Scientist: The target is an FHA domain-containing protein from Microbacterium.

Target sequence: MTIRSLPPAAPVSLGAGARVLAVLTWDDGSRIAVYGPALCGRNPAAEWGLASIPVRDETLSLSRTHFEIGGDAAGAWIADRHSMNGTVLVRDGGRHPLVAGLPTTLRAGDRLELGDRTAVVGIGS

Starting minibinder: PSPIIRDLSFGIATHEADIAEFKELLANSSSPRRRRTLTENIRKAQDVKDELEQLLREQEAAEAQ

This is the structural model for those sequences.
């Protein structure tokens, strides 16, 4: 029998807890699956209900908490968390600096530029 | 507090943490290039923090009505 490693008070989430909101493929080739709301950055702050996704930042070009990624009925979204260098969405050849605090719906193939790091968004089908 | 006030307050706190971290790294760095990067980062983070503090004051005033 496989492991019952989850705590007894596991959330009510049915199959939804395994749903992938997005996959971030970073410029170093790493792929990070996003299963729920998360903060991303050099050393993201702890916030209740949000996972932390640290991003390697050797050039110190990211904020500790740079952007938030989450999901709703329309799909996955991203919002800049008032980063010092901003977050840019590249889509269909256009560059779109994000307005801090304003969620923007993600699409497969979007490229995110944040400081010296970039990631390509994958959306499950 | 409203979601907007919480977002602004969170942003202020995270930039305060960034500034503190950069100042500590600066105090312990001898590399001229790294020191220039840290000094610029502190300036940028302070500028964002100052803007957020102004936005927070405006939002609090609007919600107090």
């Amino acid at each position: 029998m496989t492991i019952r490693s989850l705590p007894p008070a596991a959330p009510v989430s049915l199959g939804a807890g395994a749903r992938v909101l997005a996959v971030l493929t970073w410029d170093d080739g790493s792929r990070i699956a996003v299963y729920g709301p998360a903060l991303c950055g050099r050393n993201p702050a702890a916030e209740w209900g949000l996972a932390s996704i640290p991003v390697r930042d050797e050039t110190l070009s990211l904020s500790r908490t740079h952007f938030e990624i989450g999901g709703d009925a329309a799909g996955a979204w991203i919002a800049d968390r008032h980063s010092m260098n901003g977050t840019v969405l590249v889509r269909d050849g256009g560059r779109h600096p994000l307005v801090a605090g304003l969620p923007t719906t993600l699409r497969a193939g979007d490229r995110l530029e944040l400081g010296d790091r970039t990631a390509v968004v994958g959306i499950g089908s | 507090p409203s979601p907007i006030i919480r977002d602004l307050s969170f942003g202020i706190a995270t930039h305060e943490a960034d500034i503190a971290e950069f100042k500590e790294l600066l105090a312990n760095s001898s590399s001229p290039r790294r020191r220039r990067t840290l000094t610029e980062n502190i300036r940028k983070a302070q500028d964002v923090k100052d803007e957020l503090e102004q936005l927070l004051r405006e939002q609090e005033a609007a919600e107090a009505q």

Colleague: The structures and binding changes are all computed predictions, not measurements.

Scientist: Is the binder variant F10V/F22M predicted to be affinity-enhancing, affinity-reducing or neutral?

Colleague: Strongly affinity-reducing, by prediction, so the starting design remains the incumbent. Both phenylalanines sit on the binder's first helix, F10 against target A45, E47, T65 and R81, and F22 against target R42 and M84. The variant cannot be placed reliably on the target, so its contacts are unknown, and neither mutation can be blamed alone.

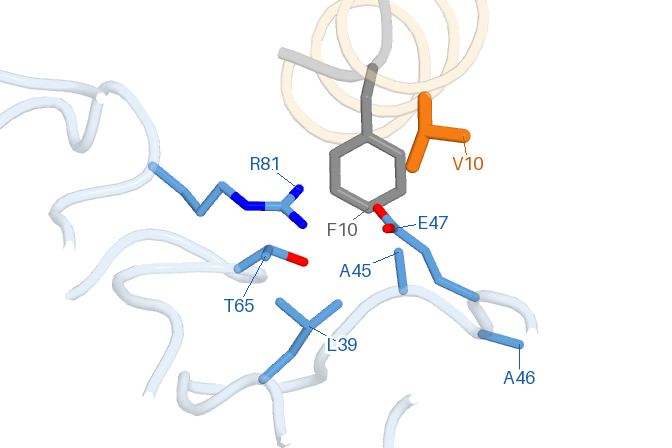
F10V near target A45, E47, T65 and R81, with the old side chain gray, the new one orange and target residues blue. These views use one predicted model apiece and draw its polar contacts as dashes; some don't hold up in repeat predictions, and the text doesn't count them.

Scientist: Is the interaction likely to be reinforced by N41W, on the second helix?

Colleague: No, it is predicted to be badly undermined. Binder N41 hydrogen-bonds to the backbone of target L60 and rests against M84. Tryptophan keeps both contacts and adds target T59 and S61, but binder L38 leaves target L60 and binder V48 leaves target H82. The bulky ring may shift the helix, despite some new packing nearby.

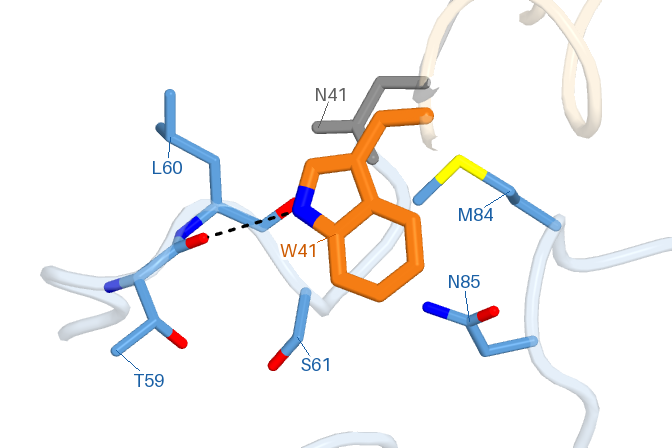
N41W beside target T59, L60, S61 and M84.

Scientist: Would one expect D7N to bind less well than the incumbent?

Colleague: No, comparable binding is predicted, and the mutation is not kept. Binder D7, on the first helix, only grazes target R81 and H82, and asparagine finds no lasting partner. The charge seems to contribute little here.

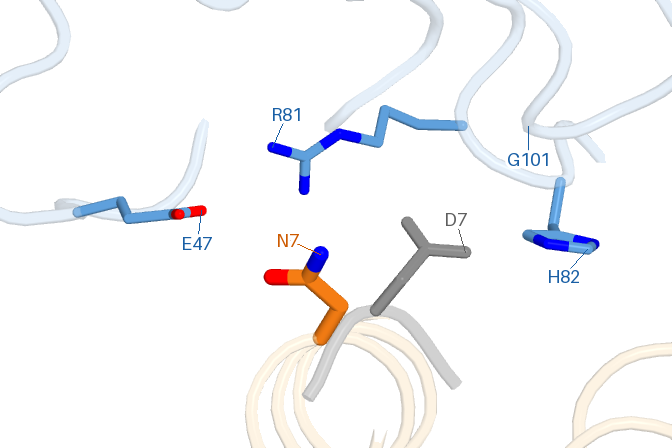
D7N near target R81 and H82.

Scientist: Might A45F, on the binder's second helix, be expected to bind more poorly?

Colleague: Yes, much poorer binding is expected. The alanine hardly reaches target M84, whereas phenylalanine presses against S63 and M84. Meanwhile binder F22 loses target M84, binder K44 loses its hydrogen bond to target N85, and binder V48 loses target H82. The ring probably crowds out existing contacts.

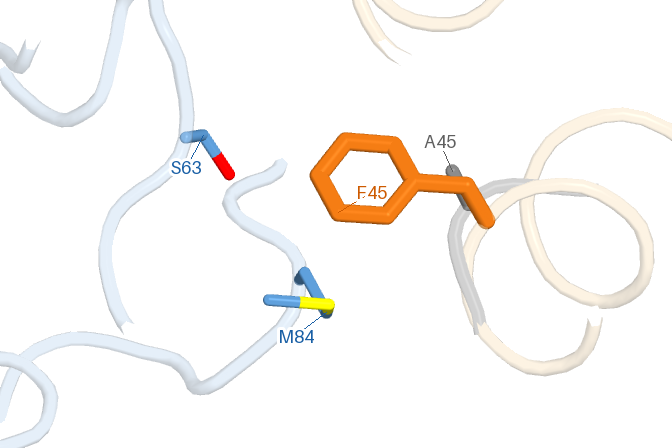
A45F beside target S63 and M84.

Scientist: Could you say whether D18N is a favourable change?

Colleague: It is predicted to be highly unfavourable. Binder D18, on the first helix, forms a salt bridge with target R42 and lies against R64, hydrogen-bonding to its backbone. The variant has no dependable modelled placement, but asparagine has nearly the same shape, which suggests that the negative charge matters.

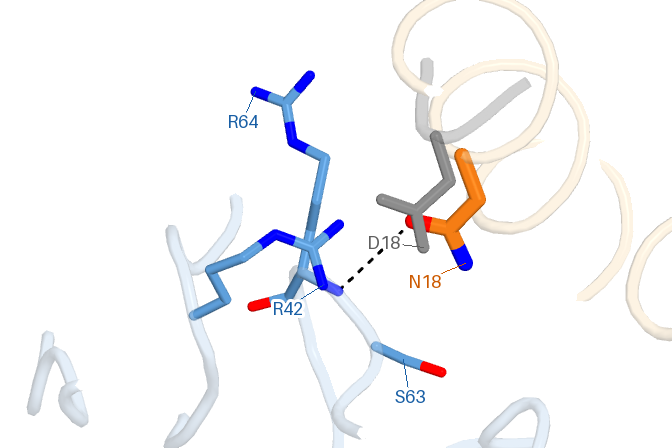
D18N with target R42, S63 and R64.

Scientist: Is N41V predicted to give the target a stronger partner than the incumbent?

Colleague: No, a weaker one is predicted. Valine still touches target M84, but its side chain cannot hydrogen-bond to the L60 backbone. Binder F22 trades target M84 for L60, and binder V48 leaves target H82, although binder D18 gains a salt bridge to target R64. Together with the tryptophan result, this suggests that position 41 needs both polarity and modest size.

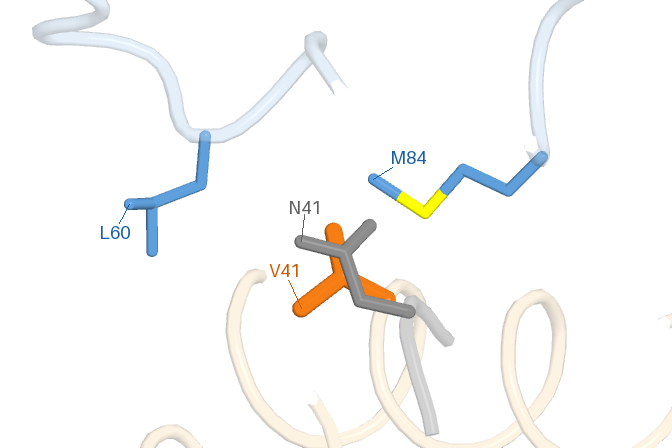
N41V beside target L60 and M84.

Scientist: How would you classify F10T for predicted affinity?

Colleague: Neutral in the predictions, so the incumbent stands. Threonine gives up the ring's broad packing and only brushes target E47 and R81. That packing appears dispensable, which casts suspicion on F22M in the earlier pair, though valine and threonine need not behave alike.

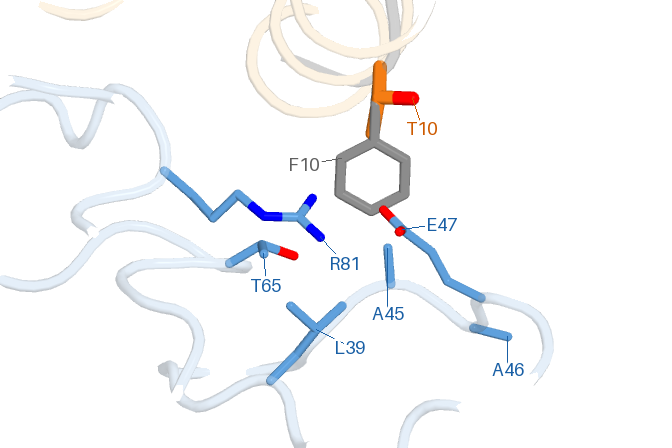
F10T near target A45, E47, T65 and R81.

Scientist: Is K44L likely to reinforce the interaction?

Colleague: No, it is expected to undermine it severely. Binder K44 reaches from the second helix to hydrogen-bond with target N85. Leucine has no side-chain donor and only skims M84 and N85, so it seems to remove a polar contact without supplying useful packing.

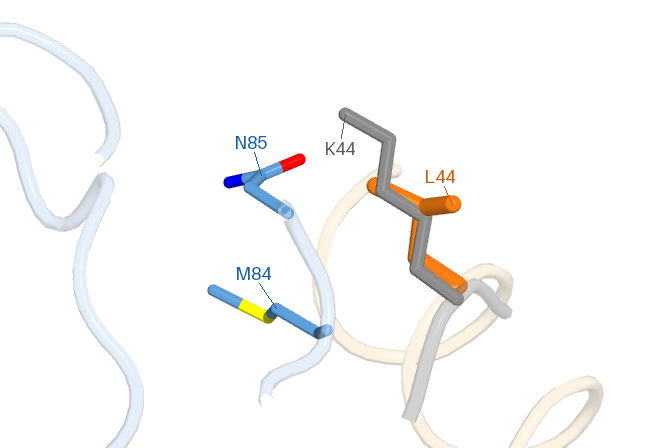
K44L with target M84 and N85.

Scientist: Is D18E expected to bind less well than the incumbent?

Colleague: Yes, its predicted binding is weaker. Glutamate preserves the salt bridge to target R42 and the backbone bond to R64, and also touches S63, while binder A17 loses target R64. These contacts do not clearly explain the decline; perhaps the extra methylene makes the same bonds harder to accommodate.

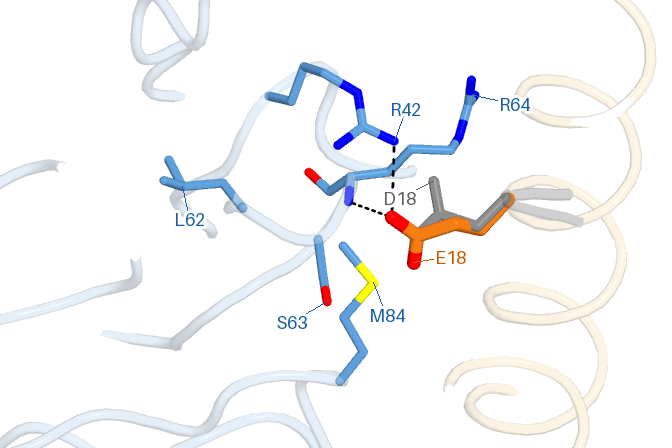
D18E among target R42, S63 and R64.

Scientist: Might F10R be expected to bind more poorly?

Colleague: No, predicted binding is similar, and F10 stays. Arginine makes a salt bridge with target E47 but also approaches the positive charge of target R81, and binder V48 loses target H82. Attraction and repulsion may roughly cancel on this mixed surface.

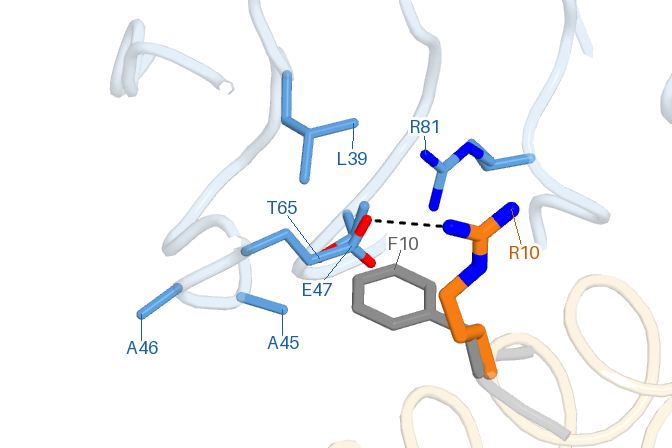
F10R near target E47 and R81.

Scientist: Is K44E expected to be favourable for binding?

Colleague: No, it is computed to be very unfavourable. Glutamate lies against target M84 but makes no bond to N85, and binder V48 again leaves target H82. Both replacements of K44 lose the N85 bond, suggesting that lysine's long reach and donor group suit this spot.

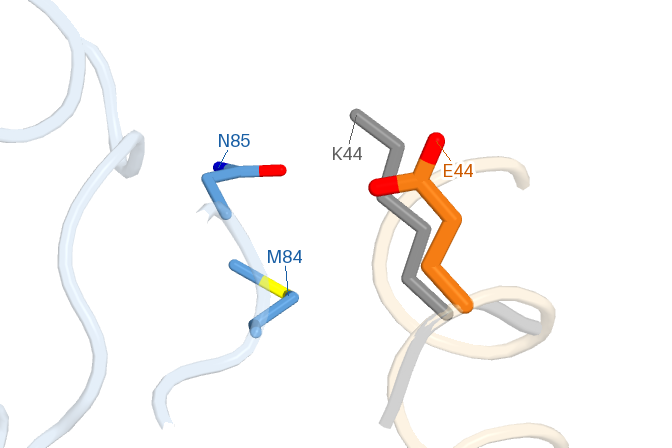
K44E with target M84 and N85.

Scientist: Is T14N/E21L predicted to make a stronger partner than the incumbent?

Colleague: Yes, a far stronger one is predicted, and it becomes the incumbent. Both sites are on the first helix. Binder T14 simply rests on target T65, whereas asparagine also hydrogen-bonds to its backbone and side chain. Binder E21 has salt bridges to target R42 and R64, while leucine scarcely reaches R42. Packing also fades between binder A17 and target R64, and between binder L38 and target L60. The new hydrogen bonds are a plausible source of the gain, but neither mutation is seen alone.

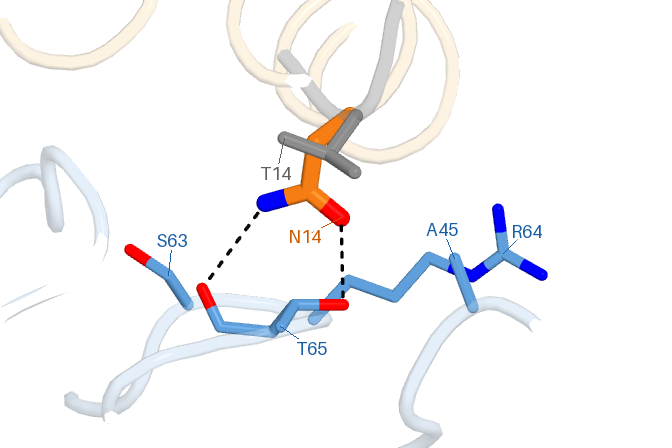
T14N near target R64 and T65.

Scientist: On that new incumbent, is R34D predicted to be affinity-enhancing, affinity-reducing or neutral?

Colleague: Neutral, as modelled, and it is not carried forward. Binder R34, on the second helix, has only glancing contact with target E58 and L60, and aspartate has none that persists. The position is probably too peripheral for charge reversal to matter.

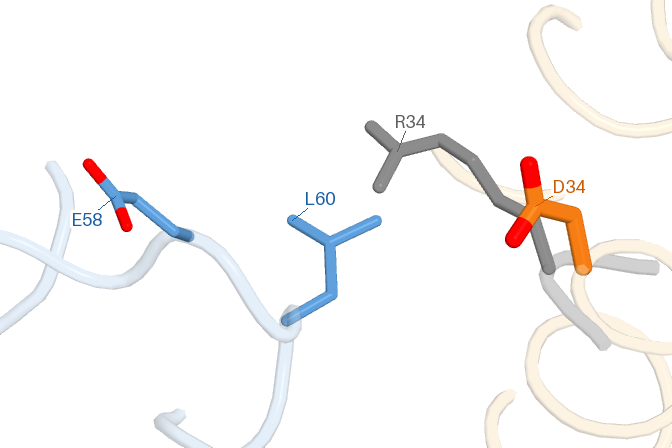
R34D near target E58 and L60.

Scientist: Is the interaction likely to be reinforced by D18E/L38M?

Colleague: No, it is predicted to be greatly undermined. Methionine on the second helix settles against target L60, which leucine only grazes, and glutamate retains the bonds to target R42 and R64. However, binder N14 loses its bond to the side chain of target T65. D18E is already unfavourable alone in the starting design and may disturb its neighbour here, but the share of L38M is unknown.

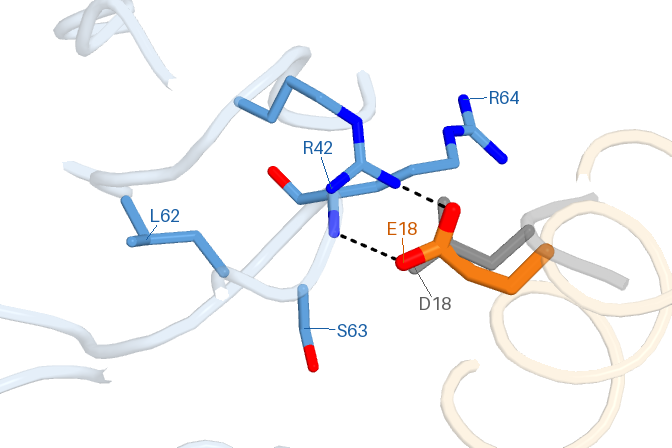
D18E with target R42, L62, S63 and R64.

Scientist: Would one expect H15N to bind less well than the incumbent?

Colleague: No, better binding is predicted, and H15N joins T14N/E21L in the incumbent. On the first helix, asparagine keeps histidine's hydrogen bond to the backbone of target H82 while giving up packing against S83 and M84. Binder D7, F10 and D18 gain packing against target H82, R81 and S63, respectively. The smaller side chain may let the helix seat more closely.

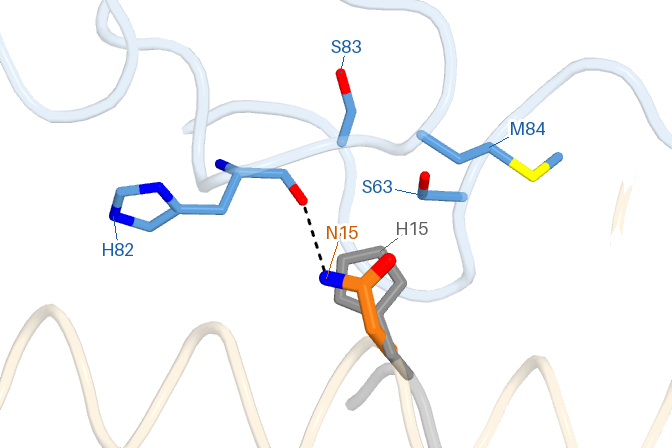
H15N beside target H82, S83 and M84.

Scientist: Might T37N be expected to bind more poorly?

Colleague: No, similar binding is expected, so T37 stays. This second-helix threonine hardly meets target T59, while asparagine hydrogen-bonds to its backbone. A bond at the rim may do little more than replace one with water.

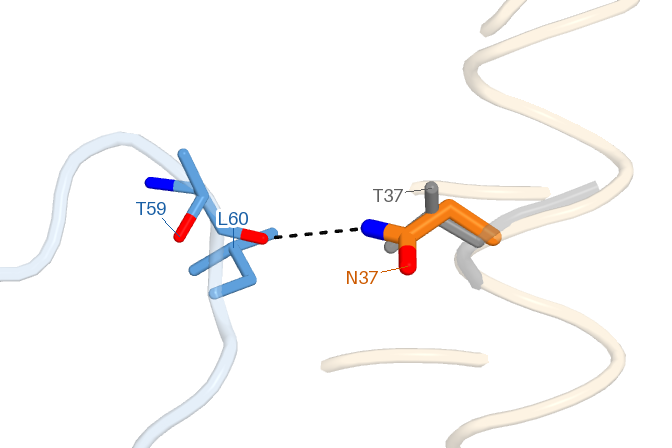
T37N near target T59 and L60.

Scientist: Could you say whether G11H/N14Q is favourable?

Colleague: It is predicted to be very unfavourable, and the incumbent stands. Binder G11, on the first helix, only brushes target H82, whereas histidine contacts R81 and H82 and hydrogen-bonds to R81. Glutamine bonds to target R64 and T65 but lacks asparagine's bond to the T65 backbone. Binder A17 regains target R64, but binder D7 loses target H82 and binder F10 loses target T65. The larger side chains may displace the helix, though their effects cannot be separated.

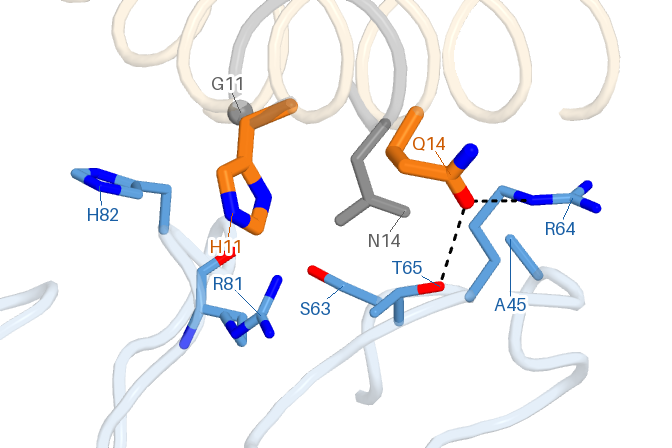
G11H/N14Q with target R64, T65, R81 and H82.

Scientist: Which design is best overall?

Colleague: T14N/H15N/E21L, which has a confidently modelled interface and is predicted to bind far better than the start.

Final sequence: PSPIIRDLSFGIANNEADIALFKELLANSSSPRRRRTLTENIRKAQDVKDELEQLLREQEAAEAQ

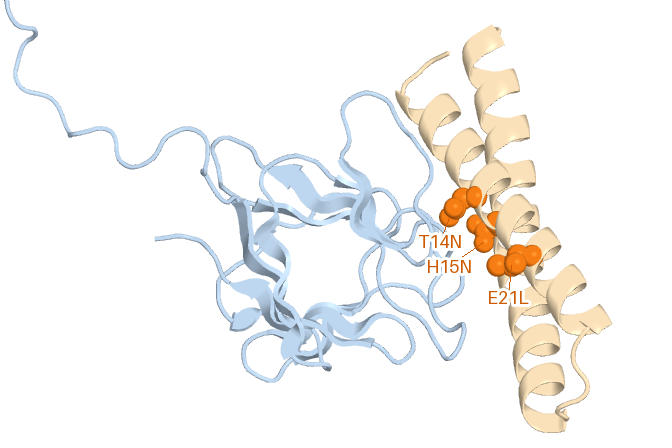
The final complex, with the target pale blue, the binder pale orange and side chains that differ from the start as orange spheres.

Scientist: What does this target want from a binder?

Colleague: The predictions favour short polar side chains that hydrogen-bond to the backbone of its loops: binder N14 to target T65, N15 to target H82, D18 to target R64, and N41 to target L60. Binder position 18 appears to need both aspartate's length and its negative charge, facing target R42. The case for N14 rests on paired mutations, and its gain comes together with L21.

They also favour lysine at binder position 44, reaching target N85. Hydrophobic packing completes the modelled interface, with binder F22 on target R42 and M84, and binder V48 and L52 on target H82, though none of those is varied alone. Binder positions 7, 10, 34 and 37 tolerate the single mutations tried, without benefit.

The predictions argue against large rings at binder positions 41 and 45, neutralising or lengthening D18, and giving up the hydrogen bonds of N41 or K44. Additional contacts do not reliably help, especially when they displace those already in place.